Minibinder design against bacteriophage Gp15 from Thomasclavelia

The binder covered a surface of the Gp15 protein made of three parts: one face of a helix, the loop that follows it, and the tryptophan-tipped end of the chain.

Target sequence: MINLLYESLPNSITVGDKDFLINTDFKYWIELSDALNNQDCDKTYLTNVILNLFVDEIPNQFNSEVFIAIKKFFDGNIETKDINESNEDCNIKNRIYDFKVDGDYFIAAFLQNYNIDLLKCDMHWFKFMALFHGLKDCELKQRMYYRSVNLATISDKKERSRIRKIQNKLKLDQKTISDEEIAQALW

Starting binder, 92 residues: PSEEELFLAEIEAELAGVRPELEAIVESGDEERFEAFMEALRQSYLRTAEENPGLSLEAQKELQLLFHRVAIGGQAGQEERMAEIRKERGLN

In silico complex, binder last:
Amino acid sequence: MINLLYESLPNSITVGDKDFLINTDFKYWIELSDALNNQDCDKTYLTNVILNLFVDEIPNQFNSEVFIAIKKFFDGNIETKDINESNEDCNIKNRIYDFKVDGDYFIAAFLQNYNIDLLKCDMHWFKFMALFHGLKDCELKQRMYYRSVNLATISDKKERSRIRKIQNKLKLDQKTISDEEIAQALW
Amino acid sequence: PSEEELFLAEIEAELAGVRPELEAIVESGDEERFEAFMEALRQSYLRTAEENPGLSLEAQKELQLLFHRVAIGGQAGQEERMAEIRKERGLN
Repeated sequence: MINLLYESLPNSITVGDKDFLINTDFKYWIELSDALNNQDCDKTYLTNVILNLFVDEIPNQFNSEVFIAIKKFFDGNIETKDINESNEDCNIKNRIYDFKVDGDYFIAAFLQNYNIDLLKCDMHWFKFMALFHGLKDCELKQRMYYRSVNLATISDKKERSRIRKIQNKLKLDQKTISDEEIAQALW
Repeated sequence: PSEEELFLAEIEAELAGVRPELEAIVESGDEERFEAFMEALRQSYLRTAEENPGLSLEAQKELQLLFHRVAIGGQAGQEERMAEIRKERGLN
């Protein structure tokens, strides 16, 4: 974990004793996220998405150590247990947001909250994620709220039914590419 | 074409040349031969990358993709072949 207020944002990942410079712009990491959240992701495409994360030199062999390093950067600066594991690895369970399904709402939220046009900016992945978690009073946060509600904690039957209908409308496909298939794409 | 493009075309041609052997191994259902072939392919990639440390980033990516395409295709064929054999034997 780094202090974003005075430490430089990381621009590399470490595999063994060697550092590899990476593309840090959020758009590369969103593409990785979408690939991992697609059960039917083409493995050659996934390999290419991963290769495009490297700026100067690529690892000679992709193995679990490389993917662990990539996932560490992908998970960002926030401890996974602090954010309800929503930024957890490629096999995300109980996702409450999706960059593809909610894409328009991400664009609107950043314009509304920060006057930032995501279509026209470059931004380090860690900063993007920090701003994302700081969003408030927007449709994206409302969609995430309804997806996160535990219906068992709602005693009023009418309110529980109302929220259930909203959850059904907003539910996300939770299927992701398996660890076995990721290993095959990394060969 | 650049020297890198000619180099990559040579590698692609060599990889296309090993495809019939890979297909025969997959058809045979010999899992041990398949794993040995895949390990030899990996070692060939590693040697090729080590012998050519001055490749541009784009060429390094394309080199790895060339080998990955063969590996991914072989794995897919092997999985299909093993499923056929299990079905013929009444196994899962």

At the start, the binder's third helix lay along the target helix (K43 to N52) and loop (F54 to F62), and reached the target's final stretch (E180 to W187). Its second helix met target N60, Q61 and W187. All structures and effects described here came from a computer model, and none was confirmed by experiment. Each step made one mutation in the binder, working from the running best.

1. Q75H was predicted to be neutral and was not kept. In the binder's third helix, histidine rested against target Q184 just as glutamine had, so exchanging one polar side chain for another apparently added nothing.

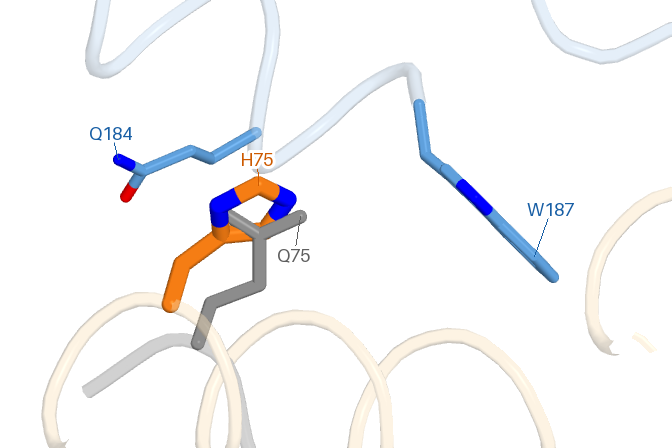
Q75H is shown with the old side chain in gray, the new one in orange, and target Q184 and W187 in blue. Throughout, dashed lines are the polar contacts of just the one model drawn; the text follows the consensus of the predictions, so the two can differ.

2. K61L made the design far less likely to bind, by the model, and was dropped. This third-helix lysine had lain against target L51 and hydrogen-bonded to target N52. With leucine, the binder could not be placed reliably. Lysine offers both a flexible hydrocarbon stem and a charged tip, and losing the tip may explain the result.

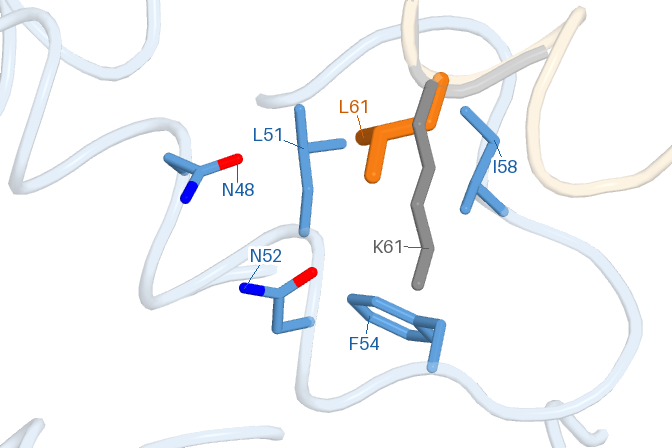
K61L is laid onto the earlier design's pose, near target L51, N52 and I58.

3. R42E sent computed binding sharply down, leaving the starting design as the running best. From the second helix, arginine had leaned on target W187 and hydrogen-bonded to its backbone. The variant had no dependable docking arrangement. Glutamate cannot donate such a bond, and its negative charge probably suited the end of the target chain poorly.

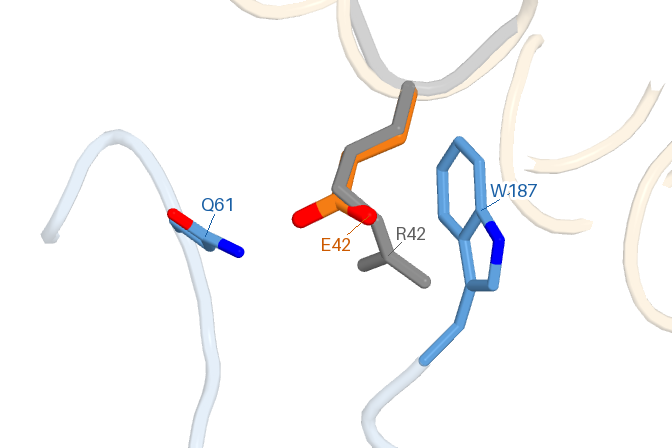
R42E is overlaid on the earlier design's pose beside target Q61 and W187.

4. P20A was predicted to be helpful and entered the running best. Neither residue made steady contact with the target from this position in the first helix, so the contacts did not explain the gain. Alanine fits a helix more readily than proline, which made an indirect effect possible.

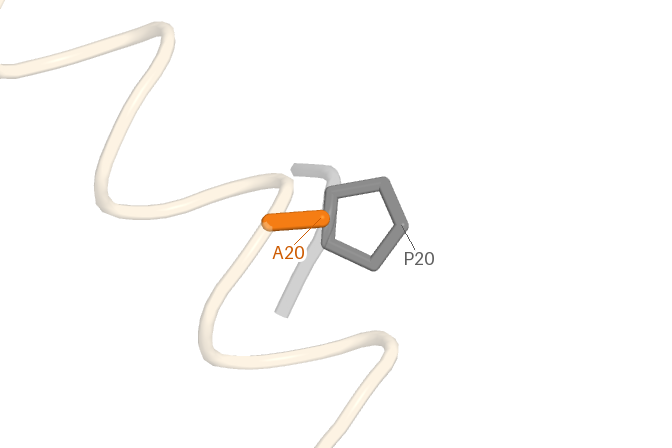
P20A is shown with no target residue close enough to be drawn.

5. K61M was expected to give a much weaker binder and was set aside. The lysine had touched target L51 and I58 while bonding to N52, whereas the variant found no convincing position on the target. Methionine is similarly long and flexible, which suggested that shape alone could not replace the charged hydrogen-bond donor.

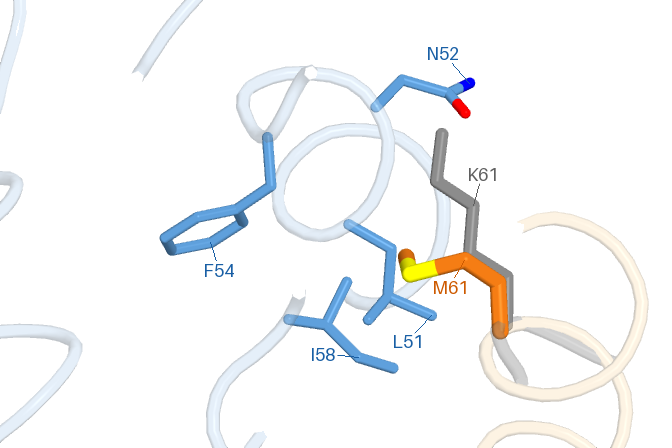
K61M is laid onto the earlier design's pose among target L51, N52, F54 and I58.

6. Y45R was predicted to be strongly deleterious and was not retained. The second-helix tyrosine had hydrogen-bonded to the backbone of target N60. Arginine can also donate hydrogen bonds, yet the binder's placement became uncertain, perhaps because a flexible, charged side chain was a poor substitute for the ring.

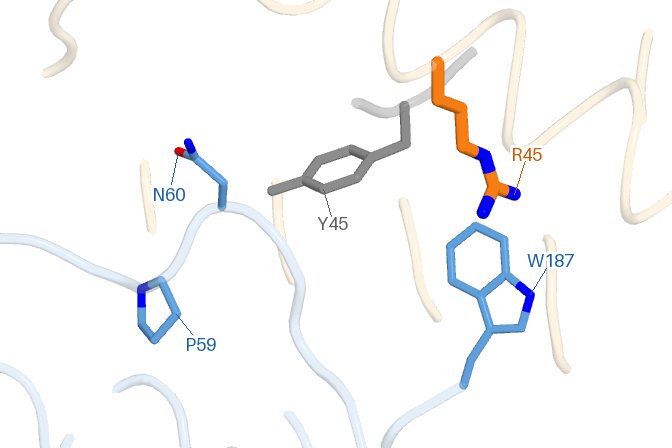
Y45R is overlaid on the earlier design's pose near target P59, N60 and W187.

7. With R69L, computed binding went far down, and arginine stayed. In the third helix, arginine had only grazed target T44, while leucine sat against it. That closer contact did not account for the loss, though the arginine's charge or polarity may have mattered.

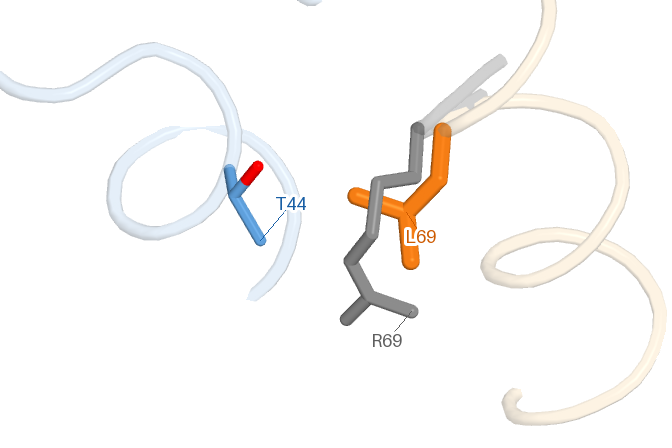
R69L is shown next to target T44.

8. Q75Y left the design about as likely to bind, by the model, and was not adopted. Tyrosine kept the contact with target Q184 and also reached target W187, while binder F67 lost its contact with that tryptophan. Reaching W187 was apparently not enough by itself.

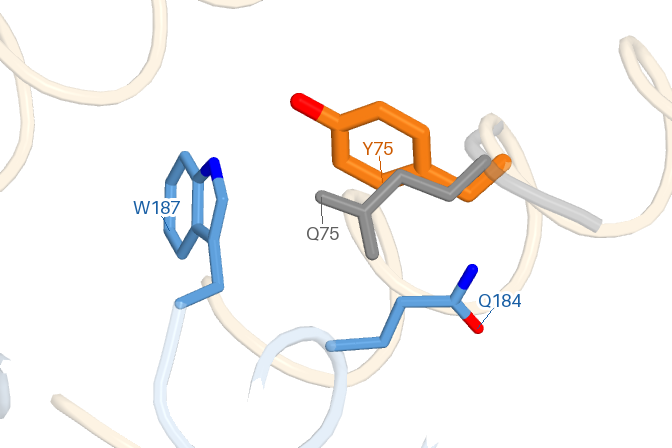
Q75Y is shown with target Q184 and W187.

9. Q75M was predicted to be highly beneficial and joined P20A in the running best. Where glutamine had touched only target Q184, methionine touched W187 too. Binder M38 also came against target W187, binder K61 bonded to the backbone of target L51, and binder L65 met target T44, although binder F67 left W187. Since tyrosine had reached the same two residues without benefit, methionine's flexible, nonpolar chain may have let the surrounding interface settle more closely.

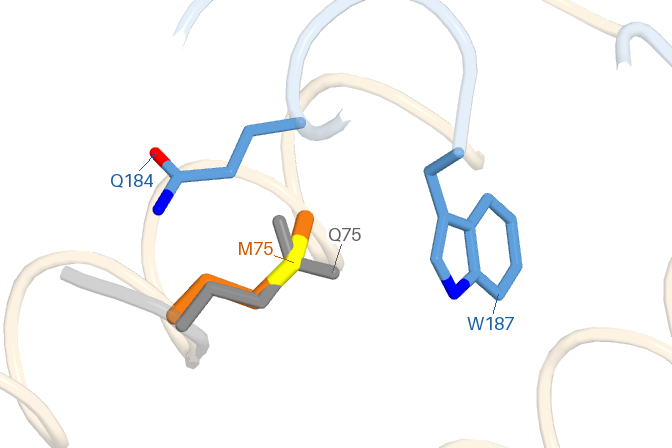
Q75M is shown with target Q184 and W187.

10. Q64M was expected to make a stronger binder and was carried forward. At this third-helix position, both side chains nestled against target L51, I58 and F62. Those partners are all hydrophobic, so the gain plausibly came from replacing a polar amide with a side chain that matched them.

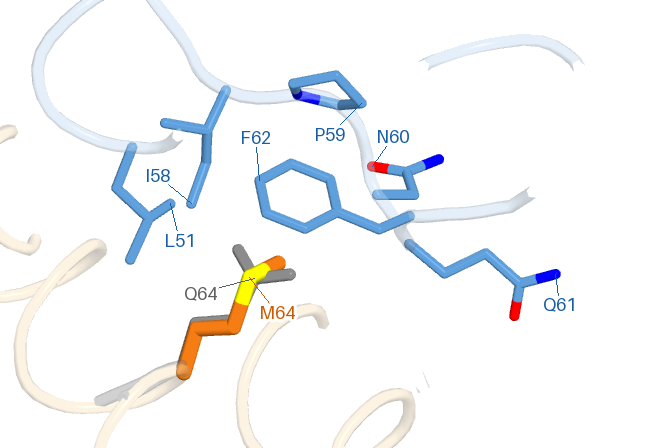
Q64M is shown beside target L51 and the loop from I58 to F62.

11. K61M, tried again on the updated running best, was predicted to be very harmful and was discarded. The lysine now bonded to the backbones of target L51 and F54 and lay against L51 and I58. Methionine again yielded no trustworthy model of the complex, consistent with a need for a donor facing the carbonyls at the end of the target helix.

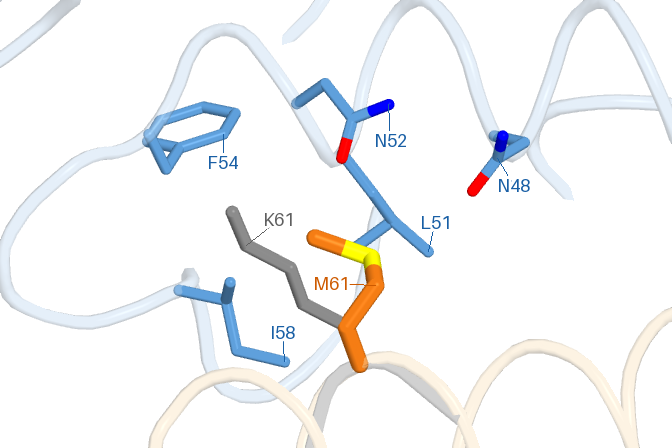
K61M is laid onto the earlier design's pose near target L51, N52, F54 and I58.

12. Repeating Y45R made the design much less likely to bind, by the model, so tyrosine remained. By now the tyrosine only brushed target I58 and N60, yet replacing it still left the docking unresolved. Such light contacts did not explain the loss; the ring may have supported the binder's own fold, or arginine may have fitted badly.

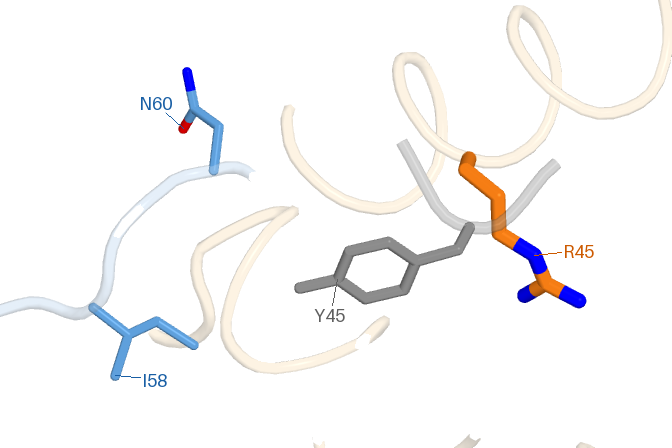
Y45R is overlaid on the earlier design's pose beside target I58 and N60.

13. L65N lowered computed binding and was not kept. The third-helix leucine had covered target T47, N48 and L51, whereas asparagine made only a hydrogen bond to N48. Binder Y45 and Q60 gained bonds to the target loop's backbone and binder L46 met target Q61, but binder I72 lost target T44 and A185. The new polar bonds seemed not to repay the lost nonpolar packing.

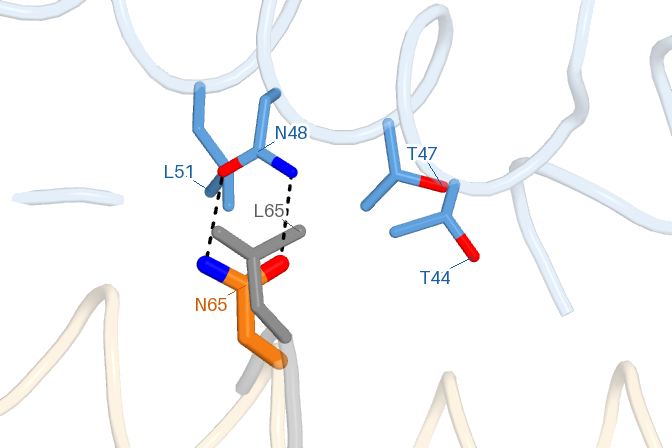
L65N is shown with target T44, T47, N48 and L51.

14. A20P, which restored the original proline, was predicted to be harmless, and the running best kept alanine. Neither residue held any lasting contact with the target. The earlier advantage of alanine therefore looked uncertain, or dependent on the rest of the sequence.

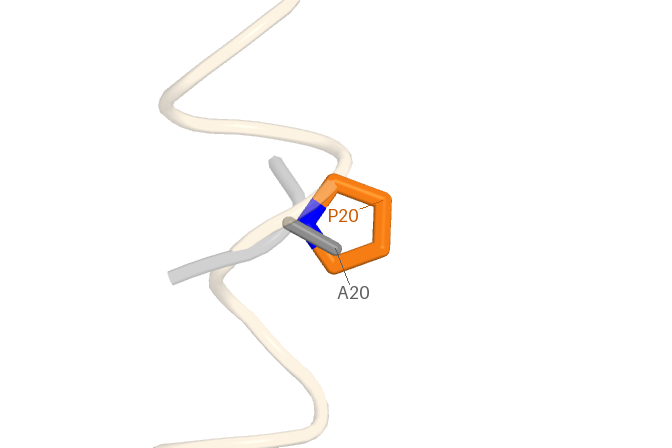
A20P is shown with no target residue near enough to appear.

15. A71K was predicted to be severely deleterious and was dropped. The small third-helix alanine had sat against target W187. Lysine kept that contact and bonded to the backbones of target Q184 and L186, while binder Y45, L46 and Q60 gained contacts. However, binder M38 left target W187, and binder R42 and K61 lost their bonds to the backbones of target W187 and L51, respectively. The longer side chain probably crowded the tryptophan and shifted the interface.

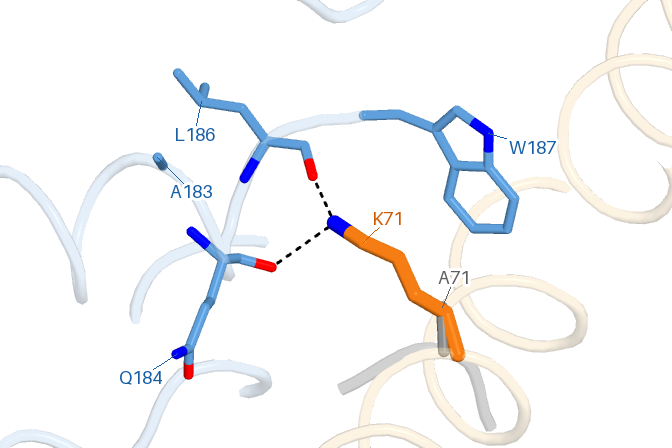
A71K is shown with target A183, Q184, L186 and W187.

16. L57V left computed binding about level and was not taken up. Early in the third helix, leucine had spanned target V55, D56 and E57, while the shorter valine reached only D56. The contacts lost along this acidic edge of the loop apparently contributed little.

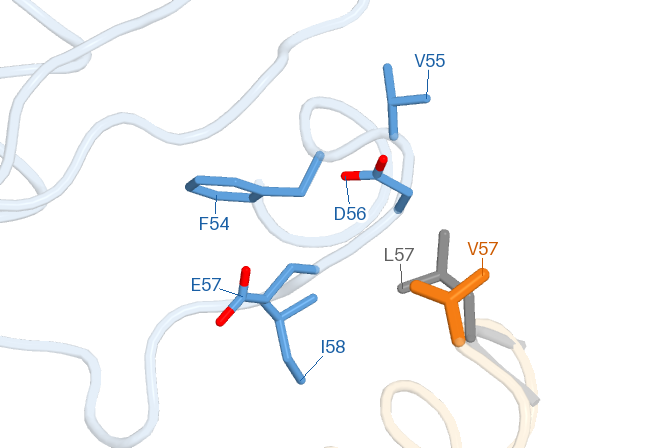
L57V is shown beside the target loop from F54 to I58.

The best design overall carried P20A, Q64M and Q75M, and was expected to be a far stronger binder than the start.

Final binder: PSEEELFLAEIEAELAGVRAELEAIVESGDEERFEAFMEALRQSYLRTAEENPGLSLEAQKELMLLFHRVAIGGMAGQEERMAEIRKERGLN

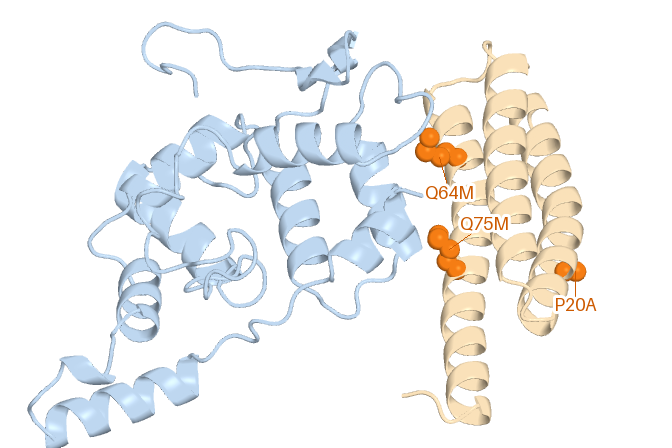
The whole final complex is shown with the target in pale blue, the binder in pale orange, and the side chains that differ from the start as orange spheres.

The predictions favored a binder that held two hydrophobic sites on the target. Around target W187, they favored nonpolar binder residues M38, L41 and M75, a small residue at 71, and R42 bonding to the tryptophan's backbone. At the target patch of L51, I58 and F62 and the adjoining helix face, they favored methionine at binder position 64 and leucine at 65, with binder K61 donating hydrogen bonds to the backbones of target L51 and F54. Binder Y45 and R69 were worth keeping despite their sparse contacts, whereas position 57 tolerated a shorter side chain and the case for alanine at 20 stayed uncertain. The changes to avoid in the binder, by the model, were nonpolar replacements at 61 or 69, an acid at 42, arginine at 45, a polar residue at 65 and a long, charged one at 71, even where these last two brought new hydrogen bonds.